# Mutating a minibinder against a MOSC domain-containing protein

Here is our target, a MOSC domain-containing protein from Chloroflexota: MPEGTVVLIYISPARGEPTVGVDQVHVIPGKGIQGDRYFSEQGKDGEGYRPDRQLTLIESEAIDAIRQEDSIPIFPADTRRNIITRGIRLNDLVGCDFFIGKIRVHGIRLCEPCNYLASRTHPQIITSMADRGGLRAEILSDGTISINDIITIAD

And here is the 92-residue minibinder we started from: DAIQARIAAMREEFEYLKAQAGKEKSPSERKFFDYQMKSLTARIRSILKSPGLLSQADFEFLKEMLEFFIENSKADTSAAREVLAEVERLQQ

Folding the sequences together gives this model.
């Protein structure tokens, strides 16, 4: 079975502001990533459960391809995804449970292209990121995700 | 280790930004260039939360990036100046 690796981790402290790189994050089912701006939004009165805002991942290979093949100067932090991966095809994880280190997660759906990047500087990024813009996942266990954690498919 | 992987990612982006500094930019290209320098500044601040993991060479590199941002940004550089002062303090 293919194994992936967590290469970099980012959190988004506020809408429109740059993401911040970290060595590790604490994740909580139903809430998301501690310190991320979406963390306090889950399960609020009147809003319903929104698991697709808990965790996002993108392949470092996709970022490199966008930059090298399509000449769009985007780097990991610019994608505004939480987990940068290597060595695993995230598109294959839609509808699947998988592990990031010891943390069980469920792949929900692919990320749409980033509106910030699409609307301002490089509108071609919408086409370039089609089907390689990343994965939205639900967190199923409490704990820590760290750089260098191994990503494995659950049976 | 995790800190060195984060520094390596910043170095790759910084080398790109240095190559772009002297080039003419449209208004939106300028805005994205300034955003990327602001983003690197925020990531440097994050790295400084673990200063014991940084070598003297790492501190010199962080200063190099911040000095570049101060000289090349058309946006507000107050955060970069604040972080530069913190790097200098911690390096001592």
């Amino acid at each position: 079975m293919p194994e992936g690796t967590v290469v970099l981790i980012y959190i988004s402290p506020a809408r429109g502001e740059p993401t911040v790189g970290v060595d590790q994050v604490h994740v909580i089912p139903g809430k998301g990533i501690q310190g991320d701006r979406y963390f306090s939004e889950q399960g609020k009165d009147g809003e319903g459960y929104r698991p697709d805002r808990q965790l996002t991942l993108i392949e470092s290979e996709a970022i490199d391809a966008i930059r090298q093949e399509d000449s769009i100067p985007i780097f990991p932090a610019d994608t505004r995804r939480n987990i940068i991966t290597r060595g695993i095809r995230l598109n294959d994880l839609v509808g699947c449970d998988f592990f990031i280190g010891k943390i069980r997660v469920h792949g929900i759906r692919l990320c749409e292209p980033c509106n910030y990047l699409a609307s301002r500087t490089h509108p071609q990024i919408i086409t370039s990121m089609a089907d390689r813009g990343g994965l939205r996942a639900e967190i199923l266990s409490d704990g820590t995700i760290s750089i260098n954690d191994i990503i494995t498919i659950a049976d | 280790d995790a800190i060195q992987a984060r520094i390596a990612a910043m170095r790759e982006e910084f080398e790109y930004l240095k190559a772009q500094a002297g080039k003419e930019k449209s208004p939106s290209e300028r805005k994205f260039f300034d955003y990327q320098m602001k983003s690197l500044t925020a990531r440097i601040r994050s790295i400084l939360k673990s200063p014991g993991l940084l070598s003297q060479a790492d501190f010199e590199f962080l200063k190099e990036m911040l000095e570049f941002f101060i000289e090349n940004s058309k946006a507000d550089t107050s955060a970069a100046r604040e972080v530069l002062a913190e790097v200098e303090r911690l390096q001592q």

The site was built largely from target loops. The binder's first helix ran past the target's L8, D23, F75 and I147, while its second faced P18, D78, R80 and the helix around L117.

Every structure and outcome you will meet came from computer prediction, with nothing measured. At each step, a script mutated the best design so far, which we will call the baseline.

## Step 1: E60D

We began on the binder's third helix, where E60 had no lasting contact with the target. Versus the baseline, E60D was predicted to bind about equally well. Aspartate stayed out of the interface too, which probably explains the tie, and the baseline stood.

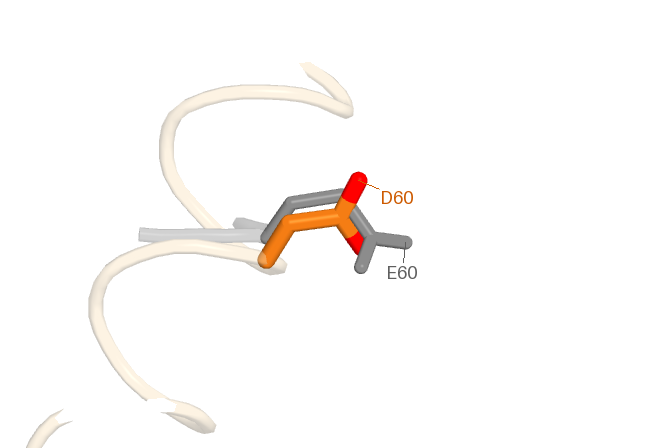
E60D, with no target residue near enough to draw; close-ups show old side chains in gray, new ones in orange and target residues in blue. The close-ups each come from a single predicted structure, whose polar contacts are dashed; a bond that most other predictions lack is treated as absent in the text.

## Step 2: R6Q

Now to the first helix. R6 formed a salt bridge with the target's D23, hydrogen-bonded to the G21 backbone, and lay against V22, D23 and I147. With R6Q introduced, the predicted verdict was impairment, so we kept arginine. Glutamine merely rested on target G21 and V22. Shorter and neutral, it apparently could not replace arginine's polar bonds.

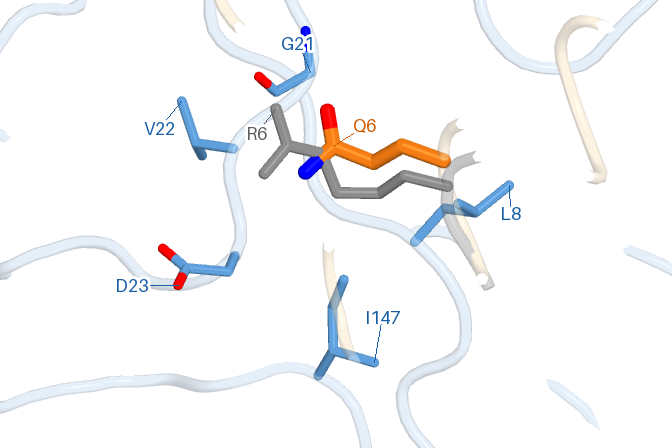
R6Q beside target L8, G21, V22, D23 and I147.

## Step 3: A5D, R6K, E13D, Y16F

Besides R6, this step changed three first-helix residues: A5 grazed target V7 and L8, E13 lay on F75 near D78, and Y16 covered P73 and F75. The variant's predicted binding was judged far worse, and it was dropped. No reliable binding arrangement emerged, so we could not apportion blame.

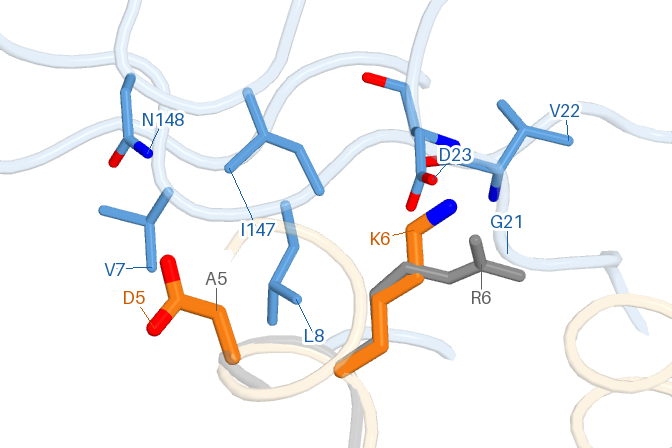
R6K and A5D, overlaid on the baseline pose, near target V7, L8, D23 and I147.

## Step 4: R6K

What about lysine alone, replacing the arginine that spanned target G21, D23 and I147? After R6K, the binder was predicted to hold far more loosely, and arginine stayed. Lysine kept the D23 salt bridge and touched L8, but lost the backbone bond and the original packing. Charge alone seemed insufficient: arginine's broad guanidinium group can bond in several directions at once.

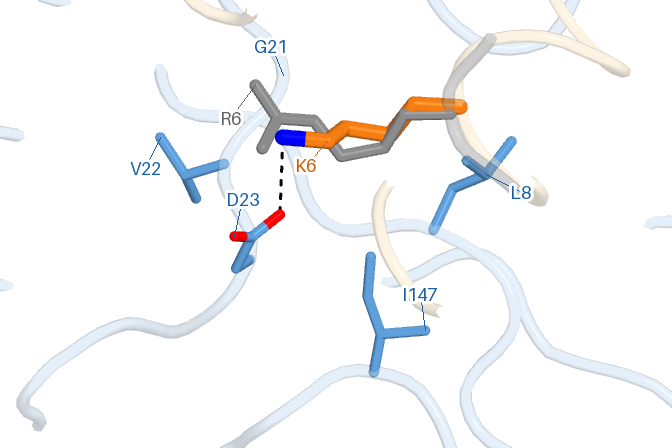
R6K among target L8, G21, V22, D23 and I147.

## Step 5: R6V, E13D, K31F, Y35G

R6 and E13 changed again, along with two second-helix residues. K31 sat near the target's like-charged R120, while Y35 rested on P18 and hydrogen-bonded to R80. Versus the baseline, this variant was predicted to bind far worse, and we discarded it. It had no dependable pose, though losing both R6 and Y35 was a plausible cause.

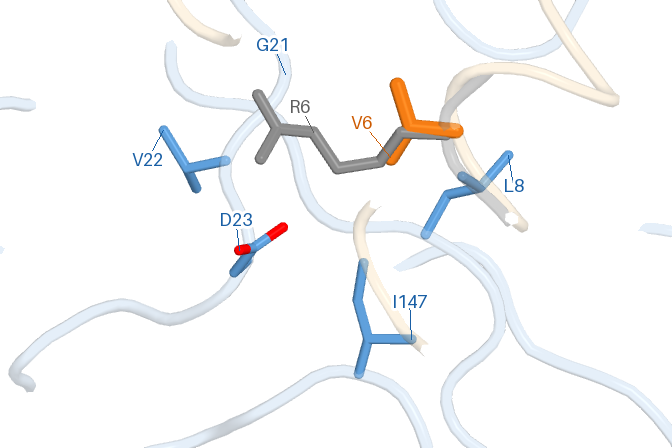
R6V, superimposed on the baseline pose, near target G21, V22, D23 and I147.

## Step 6: Y35I

Here only Y35 changed, the binder's link to target P18 and R80. With Y35I introduced, the forecast was a large impairment, so tyrosine remained. The binder adopted a different pose, with isoleucine against target P18 and V20. Isoleucine has no hydroxyl to offer R80, and that bond may have helped orient the helix.

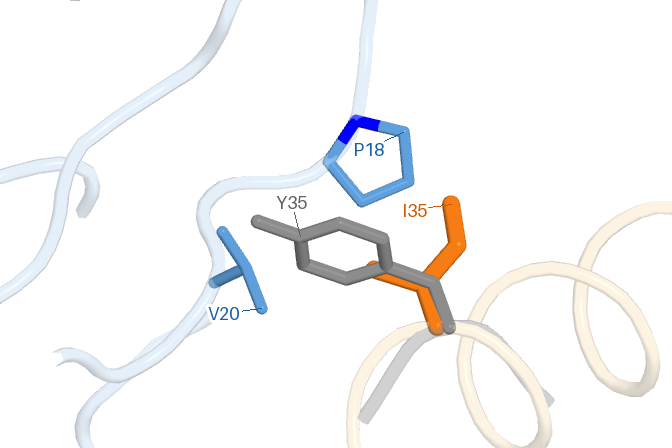
Y35I near target P18 and V20, with the old binder overlaid on the new pose.

## Step 7: A2F, E12K, Y35K, K38Y

Alongside Y35, this step replaced A2, which nestled against target D23 and I147; E12, which paired with R67; and K38, which paired with E17 and touched P18. Modelled binding was judged far worse, leaving the baseline in place. There was no trustworthy pose to inspect, but removing both residues' salt bridges probably contributed.

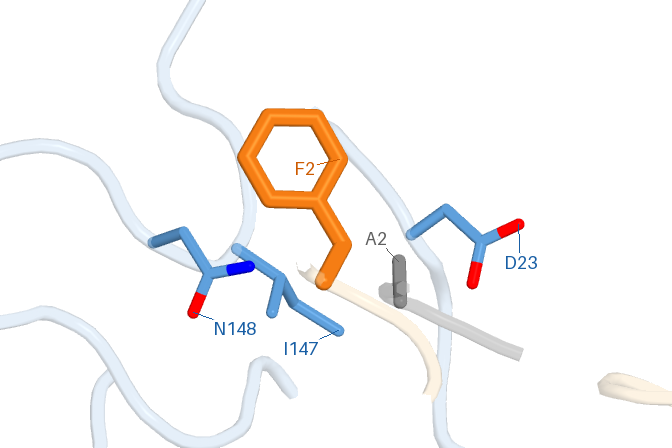
A2F beside target D23, I147 and N148.

## Step 8: A9W, E12Y, K31D, K38W

A9 touched target L8, while E12, K31 and K38 faced target R67, R120 and E17, respectively. After these mutations, the binder was expected to bind far more loosely, and none was kept.

Notice that contacts still formed: W9 reached target V7, L8 and P76, Y12 hydrogen-bonded to R67, and W38 covered E17 and P18. But D31 only skimmed R120, the salt bridges were gone, and the binder's Y35 and S39 left target P18. Added bulk apparently could not compensate.

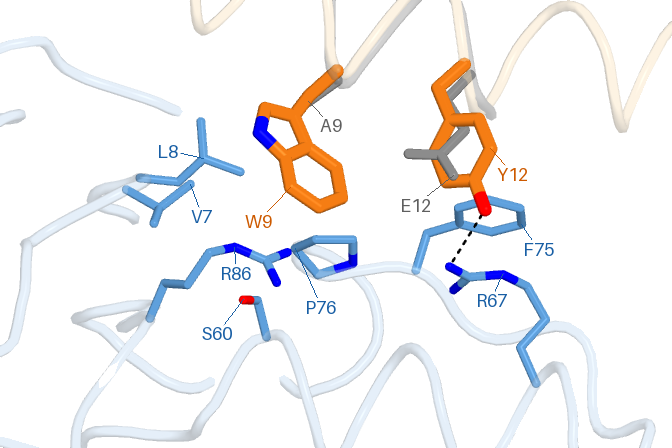
A9W and E12Y near target V7, L8, R67, F75 and P76.

## Step 9: A2T, A9E, E13V, K38M

These binder residues had met target D23 and I147 (A2), L8 (A9), F75 (E13), and E17 and P18 (K38). Versus the baseline, predicted binding was far worse, so we moved on without them. T2 and E9 gained hydrogen bonds to target D23 and Y10, and V13 stayed on F75. However, M38 could not pair with E17, and the binder's Q36 lost its bond to the P73 backbone. Those losses may have outweighed the gains.

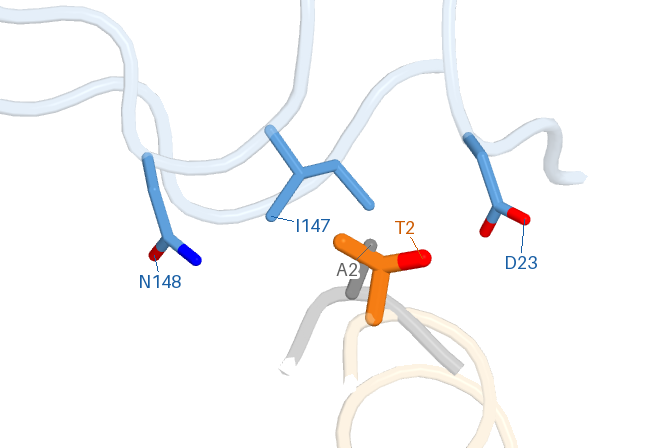
A2T next to target D23, I147 and N148.

## Step 10: F32L

On the second helix, F32 pressed against target P73, D78, L117, T121 and H122. With F32L introduced, the predicted verdict was improvement, and this became the baseline. Leucine only brushed target P73, L117 and T121, while the binder's E29 met T121 and Y35 met L117. Perhaps the smaller side chain eased crowding, but the contacts alone did not explain the gain.

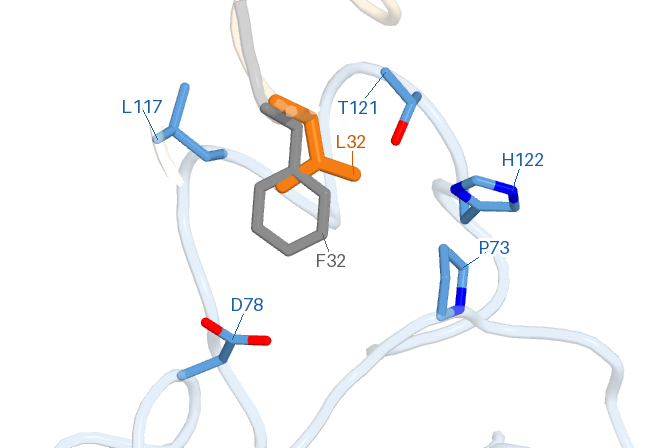
F32L amid target P73, D78, L117, T121 and H122.

## Step 11: E13L, R30Q, Q36K, R43Q

E13 lay on target F75, close to the like-charged D78. Q36 hydrogen-bonded to D78 and the P73 backbone, R43 leaned on V20 and A77, and R30 had no regular partner. Predicted binding was judged better, and all four mutations entered the baseline.

Look at the charges around target D78. L13 kept the F75 contact while removing a nearby negative charge, and K36 added a salt bridge while retaining the P73 bond. Meanwhile, Q43 hydrogen-bonded to the target backbone at T19 and G21, and Q30 stayed clear. Better polar matching was a reasonable explanation, although no single mutation could take the credit.

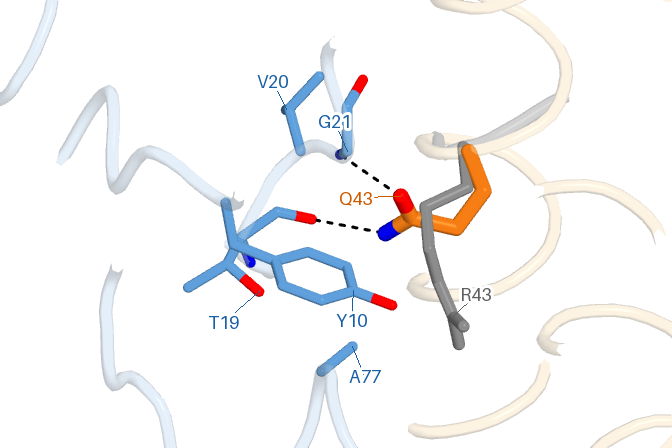
R43Q near target Y10, T19, V20, G21 and A77.

## Step 12: Y35K, K38G, A42G, Q43M

These positions all faced the target loop from E17 to G21: Y35 and K38 on P18, A42 lightly alongside, and Q43 bonded to its backbone. After the mutations, the binder was predicted to bind far more loosely, and the baseline stood. K35 turned to target L117, the glycines made no lasting contact, and M43 only grazed Y10 and A77. The helix seemed to have lost its grip on the loop, and glycine may also have destabilized it.

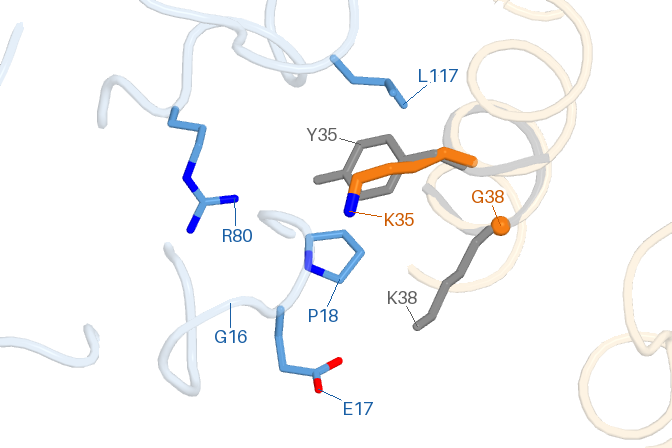
Y35K and K38G near target E17, P18, R80 and L117.

## Step 13: L13F

Back on the first helix, L13 rested on target F75. Versus the baseline, L13F was predicted to bind worse, so leucine stayed. Phenylalanine touched the same partner, leaving no clear explanation; its rigid ring may simply have fitted less comfortably.

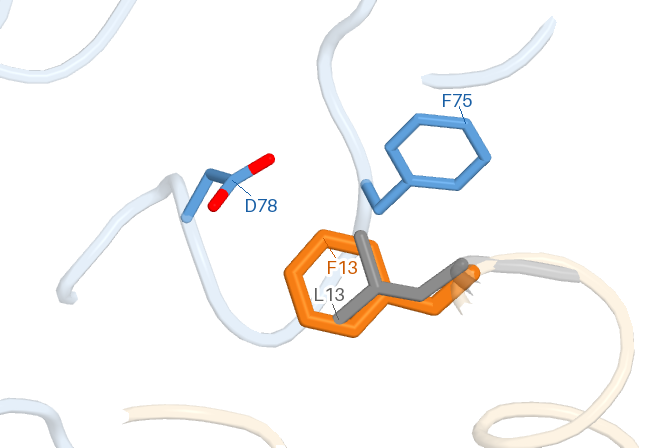
L13F beside target F75 and D78.

## Step 14: A2L

In this baseline, A2 sat against target I147. With A2L introduced, the computed verdict was impairment, and we kept alanine. Leucine touched target D23 as well as I147, possibly crowding the aspartate that partnered the binder's R6.

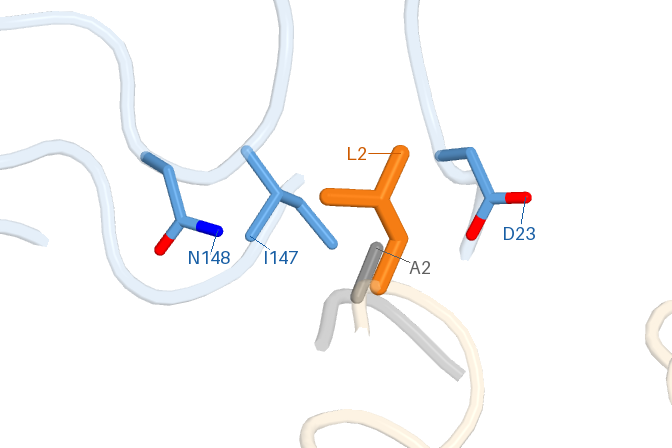
A2L alongside target D23, I147 and N148.

## Step 15: I3K, R6T, L32V, K36V

I3 brushed target D23, which R6 bound. L32 lay on L117 and T121, and K36 linked P73 and D78. This variant's predicted binding was judged far worse, and it was set aside. No convincing pose appeared, perhaps because each interface helix had lost a salt bridge.

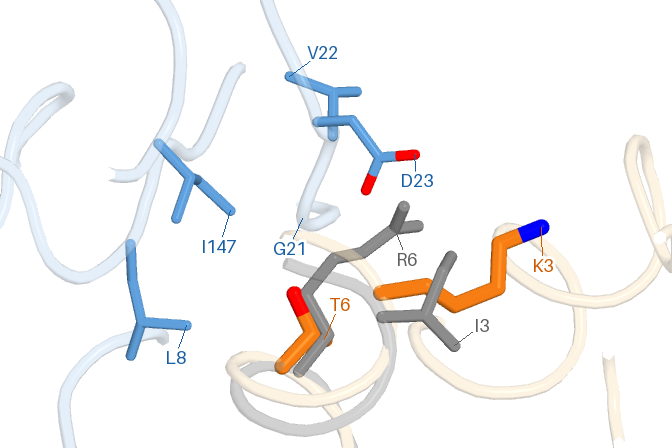
R6T and I3K near target G21, V22, D23 and I147.

## Step 16: D1T, R6W, Y35L, A42R

D1 skimmed target N148 and A42 skimmed P18 through V20, while R6 and Y35 held their bonds to D23 and R80. After these mutations, the binder was expected to bind far more loosely, so none carried forward. The pose was unresolved, but changes at 6 and 35 had each been costly alone, making them the likely suspects.

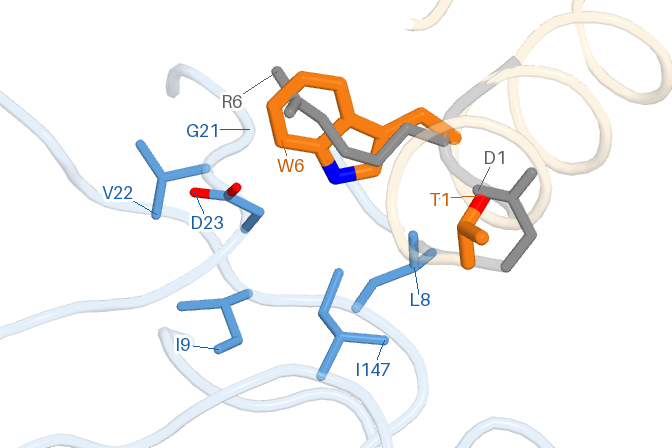
R6W and D1T near target L8, G21, D23 and I147.

## Step 17: Y35R

Here arginine replaced the tyrosine that joined target P18 and R80. Versus the baseline, Y35R was predicted to bind worse, and tyrosine stayed. R35 hydrogen-bonded to the target's S119 backbone but lay against the like-charged R120. As with isoleucine, giving up the R80 bond probably mattered.

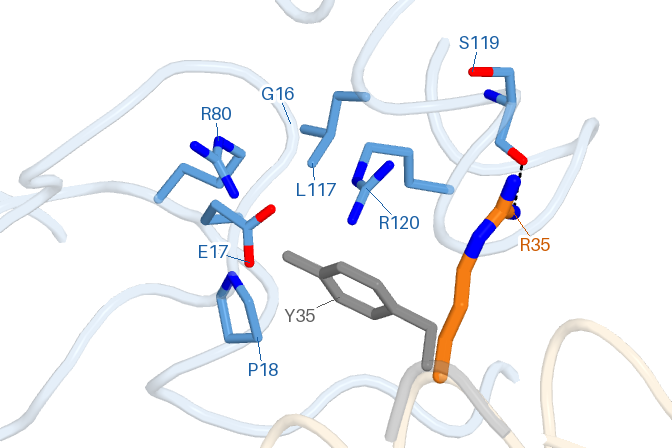
Y35R among target P18, R80, S119 and R120.

## What this target wanted

The best design, from step 11, carried E13L, R30Q, F32L, Q36K and R43Q: DAIQARIAAMRELFEYLKAQAGKEKSPSEQKLFDYKMKSLTAQIRSILKSPGLLSQADFEFLKEMLEFFIENSKADTSAAREVLAEVERLQQ

It was predicted to bind far better than the start, with a confidently modelled interface.

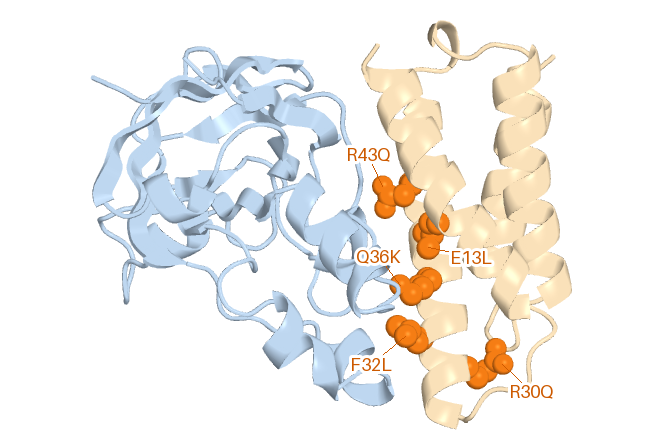
The final complex, with the target pale blue, the binder pale orange and mutated side chains as orange spheres.

So what should you take home? The predictions favored arginine at binder position 6, engaging target D23 and the G21 backbone, and tyrosine at 35, joining P18 and R80. They preferred modest hydrophobic residues to larger ones: alanine at 2 beside target I147, leucine at 13 on F75, and leucine at 32 against L117 and T121.

With less certainty, since these changed only in groups, they favored the binder's E12, K36 and K38 opposite target R67, D78 and E17, and Q43 bonding to the loop backbone. They counseled against trading those polar partnerships for bulk, stripping the side chains facing target P18, or assuming that lysine could stand in for R6.